# Shaping an antibody Fv against a PTS sugar transporter subunit IIB

The target was PTS sugar transporter subunit IIB from unclassified Anaerolineae, possibly a single domain of that protein.

Target sequence: MEIKTACGAGQGSSLVLRMWTEDVVKEMGIEARVESMDVSAARSAKCDLVLTSKALVEVVSSPNHETRWVTNYIDKVSIREQLEAFCDGHGISYKKKGE

Starting antibody Fv, with heavy (VH) and light (VL) variable domains: VH: EVQLVQSGAEVKKPGASVKVSCKASGYDFTKGLLYWVRQAPGQGLEWIGEIIPVINEKNFNEKFKSRATLTVDTSTSTAYLELSSLRSEDTAVYYCARYSNFKYWGQGTLVTVSS VL: DIQMTQSPSSLSASVGDRVTITCKASQNINKLLAWFQQKPGKAPKGLIRSASTLLSGVPSRFSGSGSGTDFTLTISSLQPEDFATYYCQQHSSFPYTFGQGTKVEIK

Here is the predicted structure of the unmutated complex.
Amino acid sequence: MEIKTACGAGQGSSLVLRMWTEDVVKEMGIEARVESMDVSAARSAKCDLVLTSKALVEVVSSPNHETRWVTNYIDKVSIREQLEAFCDGHGISYKKKGE
Amino acid sequence: EVQLVQSGAEVKKPGASVKVSCKASGYDFTKGLLYWVRQAPGQGLEWIGEIIPVINEKNFNEKFKSRATLTVDTSTSTAYLELSSLRSEDTAVYYCARYSNFKYWGQGTLVTVSS
Amino acid sequence: DIQMTQSPSSLSASVGDRVTITCKASQNINKLLAWFQQKPGKAPKGLIRSASTLLSGVPSRFSGSGSGTDFTLTISSLQPEDFATYYCQQHSSFPYTFGQGTKVEIK
């Protein structure tokens, strides 16, 4: 599956979210490609999931992808909660935390 | 309730500049984006560009990119469109609108460019 | 630029009529299309986003359908307040172009 990260001003916050999201994907044992992208490009992106911030969720929401937002870009718990919710909604199996 | 209130009508000469304001209220100005549209008398709608206030990111119709400036003042929840090097064909009503909820538009600002 | 073509350019209808307006995109825009209503001397007002999602406060007699290049706005039973000009707009790529408009007049 394809996941895009698009959040906040400057490239640093999107890259941090990308890095943590990649770590969580690996810990969950799911097959996913994670890429950062510009906020403007995220609105028309065709992918499975866009992860963003609360301030930007209205900007990036689109029928071309599911959109979810995280409360803290450096908090893997927040990211994992959103990825688990996405996987649960789509019937995608993943490793539970502490496996 | 969401409101977008624009500055008053302007009369300008060719070659001048105009700056139209759009003051937002009733929602968190740092969420979402505003875009600008114009309508020449008796004509259809033309998209000018947009601004995302929280990150100050701007996107333009290439037709206007060299003459248009989009800015925001988050402390006053106000967006601005400045259009320079005005021509008679720039005579139009200029609107601001909220992208994600197109229900709310500004009342429009008539800019008349005449010699 | 993506060209948006509306049909018809104008129509005359009576209160109670079913009205259908079409919008065709010059390339695939998926469902990234909005519909607007504009009355003379007033700002445009959004009706539908994402091809078929009715905005809050918009009467249920309005509906939208379509995907790809062909889109339809339908008014199931025209009311006196629905006489206006209707525009579609694509949100797939910059510039976000509008159709030329469809004027709905009283017969």

The site on the target combined helical residues (Val39, Ser40, Arg43, Ser44, Lys54, Ala55, Leu56, Glu58 and Val59) with loop residues (Gly8, Ala9, Asp38, Lys46 and Ser61 through Asn64). Residues labelled heavy or light belong to the antibody, and all others to the target. Numbering is sequential along each chain and follows no standard antibody scheme.

Every structure and binding outcome here was predicted by computation, and none was measured in an assay. Each candidate was made from the best design so far, called the reference, and compared with it. The first reference was the starting Fv, which could not be placed on the target with confidence.

## 1. Heavy I55V

The mutation I55V removed one methyl group from heavy Ile55 in CDR-H2, a residue with no reliable contacts as yet. The candidate ranked worse and was set aside. Its placement was also uncertain, so no particular lost contact could be blamed.

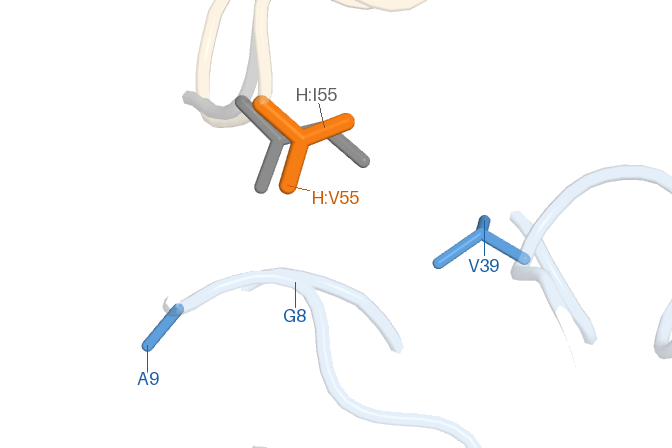
Heavy I55V near target Gly8, Ala9 and Val39, with the old side chain in gray, the new one in orange and target residues in blue. In every panel, a dashed line is a polar contact in that particular model; the description keeps to bonds found in a majority of the models.

## 2. Heavy L33Y

In CDR-H1, L33Y exchanged heavy Leu33, whose partners were unknown, for a larger aromatic residue. Predicted binding was worse, and leucine stayed. Tyrosine can both pack and hydrogen-bond, but it gave the Fv no well-defined position on the target.

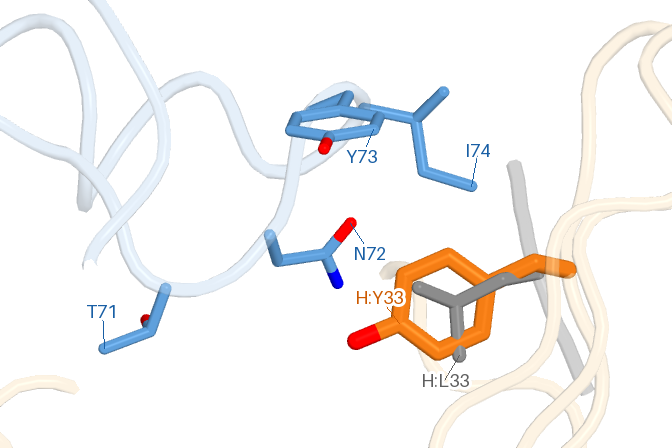
Heavy L33Y with target Thr71, Asn72, Tyr73 and Ile74, the old binder superimposed on the new pose.

## 3. Heavy N59K

N59K put a long, positively charged side chain in place of heavy Asn59 in CDR-H2, which had no assignable contacts. This candidate was a poorer predicted binder and was dropped. The complex remained too uncertain to show whether charge or length was responsible.

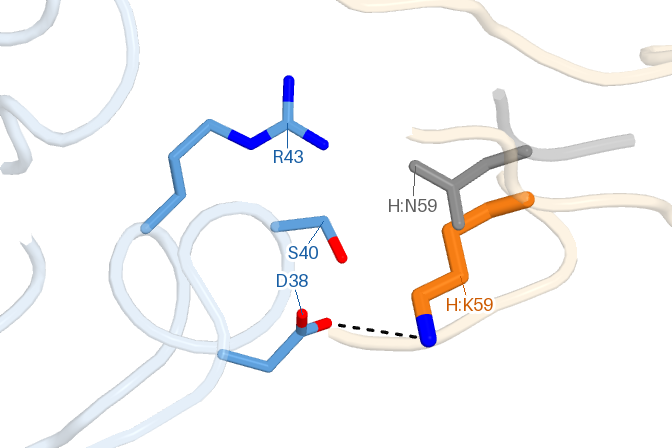
Heavy N59K beside target Asp38, Ser40 and Arg43.

## 4. Heavy I52V

Heavy Ile52, another CDR-H2 residue without established partners, was shortened by I52V. The mutation was predicted to weaken binding, so the starting Fv remained the reference. Valine keeps the branching of isoleucine but offers less nonpolar surface, although no dependable model tied that difference to the result.

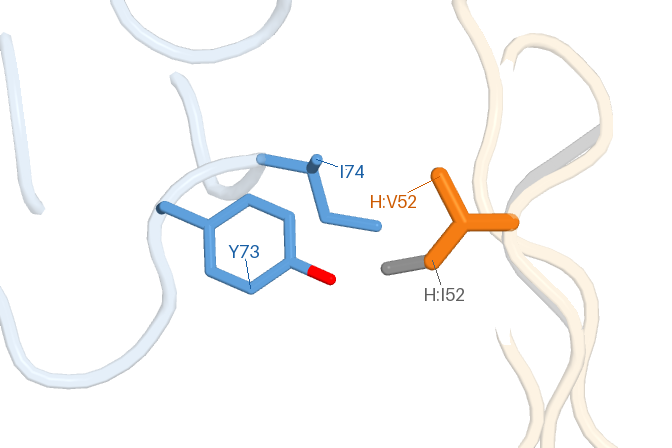
Heavy I52V with target Tyr73 and Ile74, the old binder superimposed on the new pose.

## 5. Heavy R98S

At the base of CDR-H3, R98S replaced heavy Arg98 with a small, neutral residue. What the arginine touched could not yet be said. The candidate ranked worse and was not kept. It had given up both charge and reach, and it still lacked a credible binding arrangement.

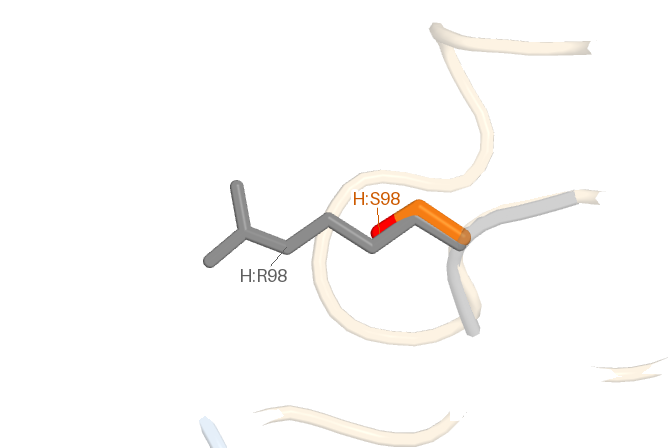
Heavy R98S, with the old binder superimposed on the new pose and no target residue near enough to draw.

## 6. Heavy R98T

R98T replaced the same arginine, still without known partners, with the branched residue threonine. This candidate was predicted to bind worse, and heavy Arg98 was retained. Its placement was again unresolved. Taken together, the serine and threonine results suggested that a short hydroxyl side chain could not supply what arginine did.

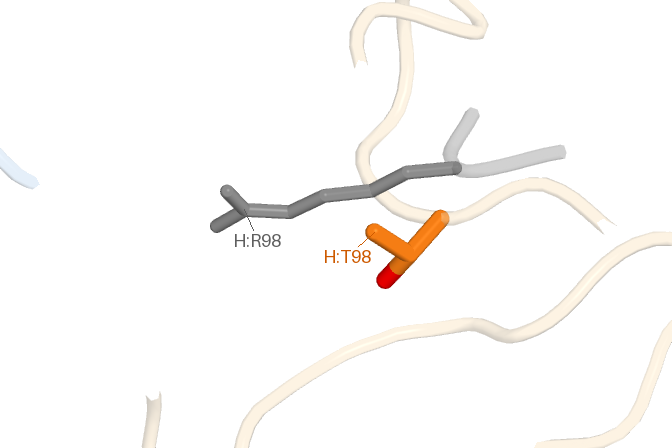
Heavy R98T, with the old binder superimposed on the new pose and no target residue within drawing range.

## 7. Light S50D

The mutation S50D added a negative charge in CDR-L2, where light Ser50 had no identifiable contact. The candidate ranked better and became the reference.

The Fv now had a credible position on the target, with light Asp50 resting against Pro63. Proline offers a carboxylate no charged partner, so this contact alone did not explain the gain. The aspartate may have helped indirectly, by favoring one orientation of the whole Fv.

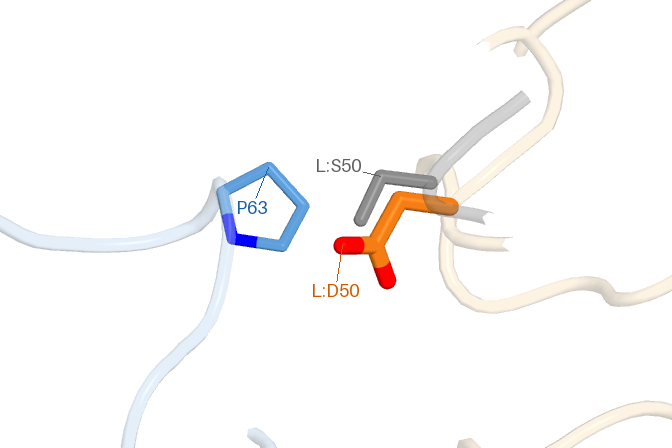
Light S50D next to target Pro63.

## 8. Heavy E57D + heavy S100A + light L32P

Three loops changed together in E57D + S100A + L32P. In the reference, heavy Glu57 in CDR-H2 hydrogen-bonded to Ser40, and heavy Ser100 in CDR-H3 both hydrogen-bonded to Glu58 and packed against it. Light Leu32 in CDR-L1 lay against Ser44 and Pro63.

The combination was predicted to bind far worse and was discarded. The complex lost its defined arrangement. Aspartate shortened a hydrogen-bonding side chain, alanine removed a hydroxyl, and proline constrained the backbone. Any of these could have contributed, and their effects could not be separated.

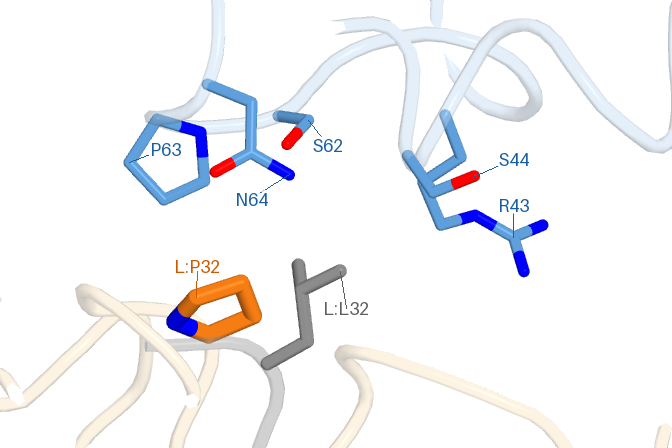
Light L32P with target Arg43, Ser44, Ser62, Pro63 and Asn64.

## 9. Heavy E50D + heavy I52L + heavy S100Y

E50D + I52L + S100Y altered two positions in CDR-H2 and one in CDR-H3. Heavy Glu50 had formed a salt bridge with Arg43, heavy Ile52 had packed against Val59, and heavy Ser100 had made its hydrogen bond and close contact with Glu58.

This candidate ranked far worse, leaving the reference unchanged. No reliable placement survived. Aspartate might have fallen short of Arg43, and either leucine's different branching or tyrosine's bulk might have disturbed the fit. The result judged only the set as a whole.

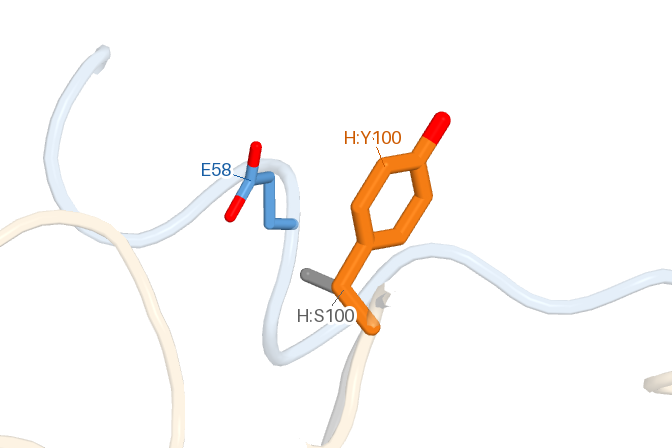
Heavy S100Y near target Glu58, the variant superimposed on the earlier design's pose.

## 10. Heavy L33I + heavy I52L + heavy N59R

L33I + I52L + N59R swapped two hydrophobic residues for their isomers and introduced a positive charge. Heavy Leu33 and heavy Ile52 had both contacted Val59, while heavy Asn59 had hydrogen-bonded to Ser40.

The candidate was a far poorer predicted binder and was rejected. Its position on the target became uncertain. Reshaping two side chains around one valine may have spoiled the packing, and arginine may have been unwelcome near the target's Arg43. The second idea fitted the earlier lysine result, but no single mutation was isolated here.

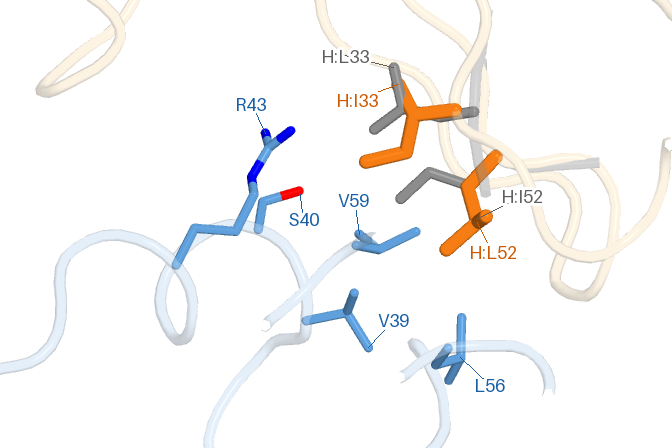
Heavy I52L + heavy L33I with target Val39, Ser40, Arg43, Leu56 and Val59, the variant superimposed on the earlier design's pose.

## 11. Heavy S100Y

Here S100Y was made alone, replacing the heavy Ser100 that touched and hydrogen-bonded to Glu58. It was predicted to strengthen binding greatly, and the candidate became the reference.

Heavy Tyr100 gave up the hydrogen bond but packed against both Glu58 and Ser61. Elsewhere, heavy Lys31 came to rest on Ala55 and Glu58, and light Lys31 on Pro63. The broad ring probably covered this surface better than serine could and helped to seat the other loops. In candidate 9, its benefit had apparently been masked by one or both accompanying mutations.

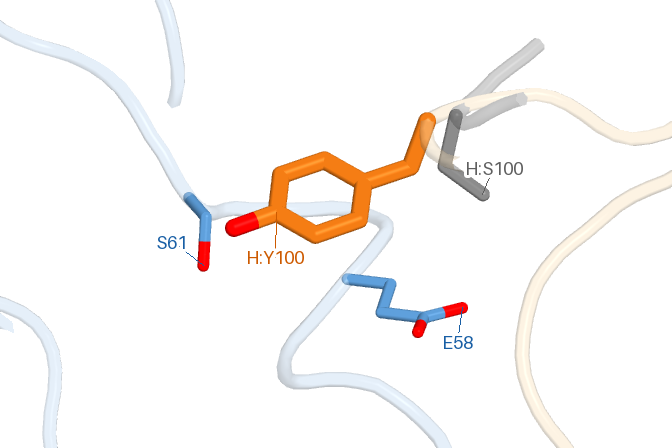
Heavy S100Y against target Glu58 and Ser61.

## 12. Heavy G32F

G32F placed a large aromatic side chain on heavy Gly32 in CDR-H1, whose backbone hydrogen-bonded to the backbone of Ala55. Predicted binding was far worse, so glycine stayed.

The Fv could no longer be positioned with confidence. A bond between two backbones requires a close approach, which glycine permits by having no side chain. Phenylalanine probably obstructed that approach or changed the shape of the loop.

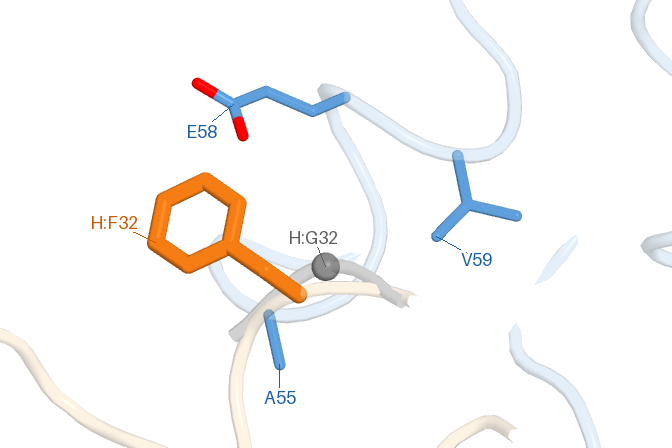
Heavy G32F near target Ala55, Glu58 and Val59, the variant superimposed on the earlier design's pose.

## 13. Light N30L

Light Asn30 in CDR-L1 only grazed Lys46 and Asn64, and N30L made it hydrophobic. The candidate ranked about the same, and the reference was kept.

Light Leu30 packed against Ser44, Lys46 and Asn64. However, packing was lost between heavy Ile52 and Val59, light Leu32 and Pro63, and light Tyr96 and Arg43. The local gain seemed to be offset by these losses, and leucine could not pair with the polar groups around it.

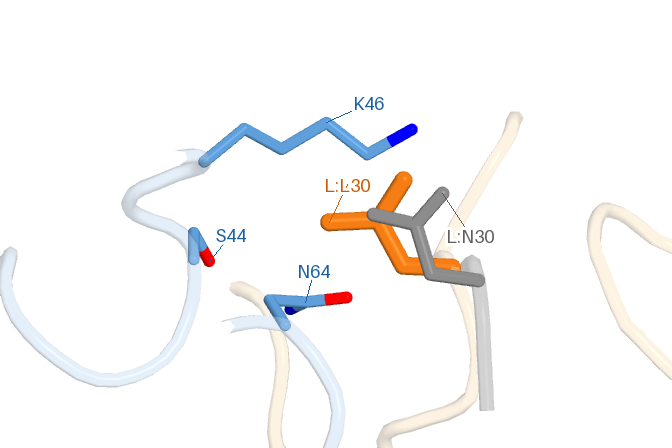
Light N30L with target Ser44, Lys46 and Asn64.

## 14. Heavy N59T + light L32D + light F94L

N59T + L32D + F94L involved both chains. Heavy Asn59 and light Phe94, in CDR-L3, each made only marginal contact with Ser40 in this reference, whereas light Leu32 packed against Pro63.

The candidate ranked far worse and was not carried forward. It had no dependable binding arrangement. Putting a charge where leucine had covered a proline ring was one plausible cause. Both candidates that replaced light Leu32 had now ranked far worse, but each carried other mutations, so the evidence was only suggestive.

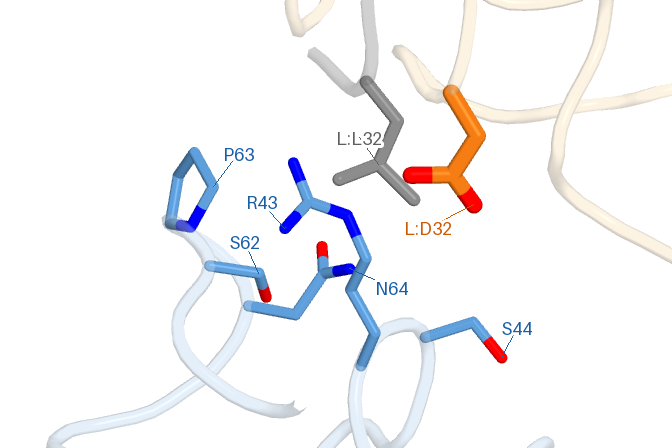
Light L32D with target Arg43, Ser44, Ser62, Pro63 and Asn64.

## 15. Heavy E57Q

E57Q removed the charge of heavy Glu57 while preserving its length. In this reference, the glutamate only brushed Ser40. The candidate was a better predicted binder and took over as the reference.

Heavy Gln57 hydrogen-bonded to both Asp38 and Ser40, and heavy Asn59 regained its hydrogen bond to Ser40. A glutamate would tend to repel Asp38, whereas an amide can donate a hydrogen bond to it, which probably accounted for the gain. The aspartate in candidate 8 had kept the negative charge while losing reach.

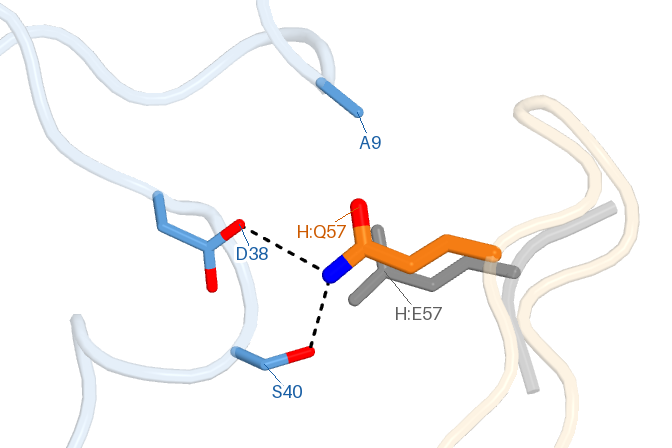
Heavy E57Q with target Ala9, Asp38 and Ser40.

## 16. Heavy L33A

L33A cut heavy Leu33, which packed against Val59, down to a methyl group. Predicted binding was essentially unchanged, and the reference stood.

Heavy Ala33 made only faint contact with Arg43 and Val59. Heavy Glu50 recovered a salt bridge to Arg43, but hydrogen bonds from heavy Tyr99 to Arg43 and from the backbone of light Ser92 to Ser44 disappeared. Heavy Lys31 also packed against Lys54, bringing two positive charges together. The extra room apparently allowed a rearrangement whose gains and costs balanced.

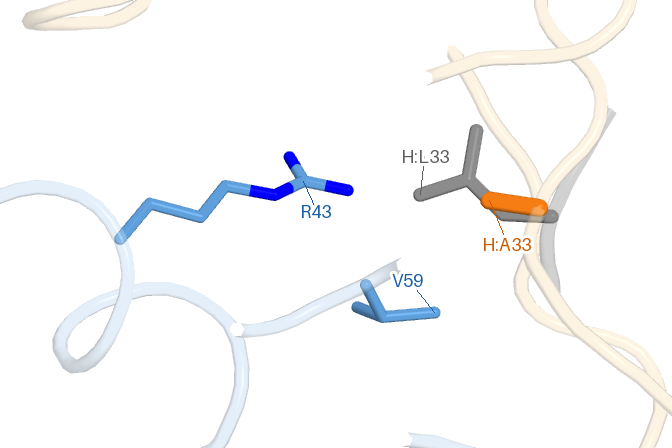
Heavy L33A near target Arg43 and Val59.

## 17. Light Y96K

In CDR-L3, Y96K replaced light Tyr96, which both hydrogen-bonded to Arg43 and packed against it. The mutation was predicted to weaken binding and was not adopted.

Light Lys96 held no persistent contact with the target. Light Asp50 gained a salt bridge to Arg43, evidently without making up the loss. Tyrosine probably suited the arginine because it offered a flat surface and a hydrogen-bond acceptor, while lysine offered a like charge.

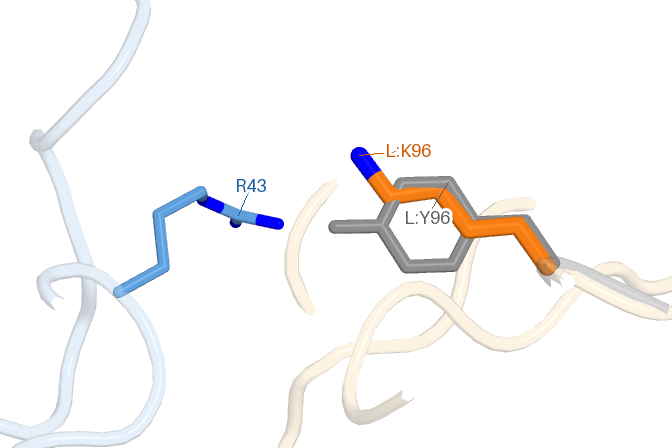
Light Y96K beside target Arg43.

## 18. Heavy K31N + heavy L33A + light N30D

K31N + L33A + N30D changed CDR-H1 and CDR-L1. Heavy Lys31 had packed against Ala55 and heavy Leu33 against Val59, while light Asn30 had scarcely reached Lys46 and Asn64. The candidate was predicted to bind better and became the reference.

Light Asp30 formed a salt bridge with Lys46, and it hydrogen-bonded to Asn64 and packed against it. Heavy Asn31 kept the Ala55 contact, and heavy Ala33 only skimmed Arg43 and Val59. As in candidate 16, heavy Glu50 paired with Arg43, and the hydrogen bonds from heavy Tyr99 and light Ser92 were lost. Heavy Tyr99 now packed against Val59, and light Leu32 against Ser44.

Since L33A alone had made little difference, the gain probably depended on one or both of the other mutations. Light Asp30 complemented a charged patch that leucine had merely covered, and heavy Asn31 avoided a positive charge near Lys54. Neither was tested alone.

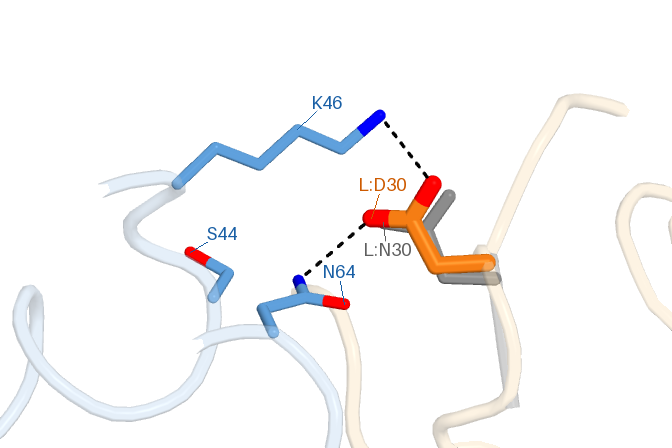
Light N30D with target Ser44, Lys46 and Asn64.

## The resulting design

Candidate 18 was the best design overall. It ranked far better than the starting Fv, and its interface was predicted with confidence. It carried heavy K31N + L33A + E57Q + S100Y and light N30D + S50D.

Final sequences: VH: EVQLVQSGAEVKKPGASVKVSCKASGYDFTNGALYWVRQAPGQGLEWIGEIIPVINQKNFNEKFKSRATLTVDTSTSTAYLELSSLRSEDTAVYYCARYYNFKYWGQGTLVTVSS VL: DIQMTQSPSSLSASVGDRVTITCKASQNIDKLLAWFQQKPGKAPKGLIRDASTLLSGVPSRFSGSGSGTDFTLTISSLQPEDFATYYCQQHSSFPYTFGQGTKVEIK

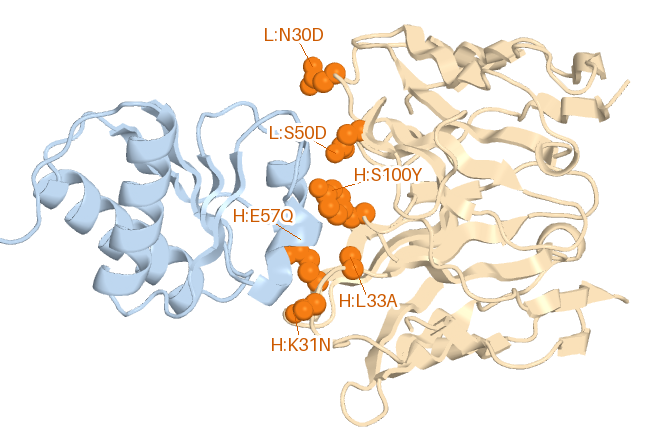
The whole final complex, with the target in pale blue, the Fv in pale orange and side chains that differ from the start as orange spheres.

## What the target asks of a binder

The predictions favored a close, mostly nonpolar fit over Ala55, Leu56 and Val59. Heavy Gly32 allowed a backbone hydrogen bond to Ala55, with heavy Asn31 packed alongside. Heavy Val54 covered Ala55 and Leu56, heavy Ile52 met Val59, and heavy Ile55 reached Gly8 and Val39. Aromatic rings extended this surface, with heavy Tyr99 on Arg43 and Val59, heavy Tyr100 on Glu58 and Ser61, and light Phe94 on Ser40.

Around that packing, the models favored matched polar groups. Acidic heavy Glu50 and light Asp30 paired with Arg43 and Lys46, respectively, and basic heavy Arg98 paired with Glu58. Light Tyr96 hydrogen-bonded to Arg43. Neutral amides suited the Asp38 and Ser40 patch, where heavy Gln57 bonded to both residues and heavy Asn59 to the serine. Light Lys31, Leu32 and Asp50 gathered around Pro63, although the preference for that aspartate remained unexplained.

The predictions argued against bulk at heavy position 32, tyrosine at heavy position 33, a negative charge facing Asp38, and lysine at heavy position 59 or light position 96. They also disfavored shortening heavy Ile52, Ile55 or Arg98, although those comparisons were made while the Fv's placement was still uncertain.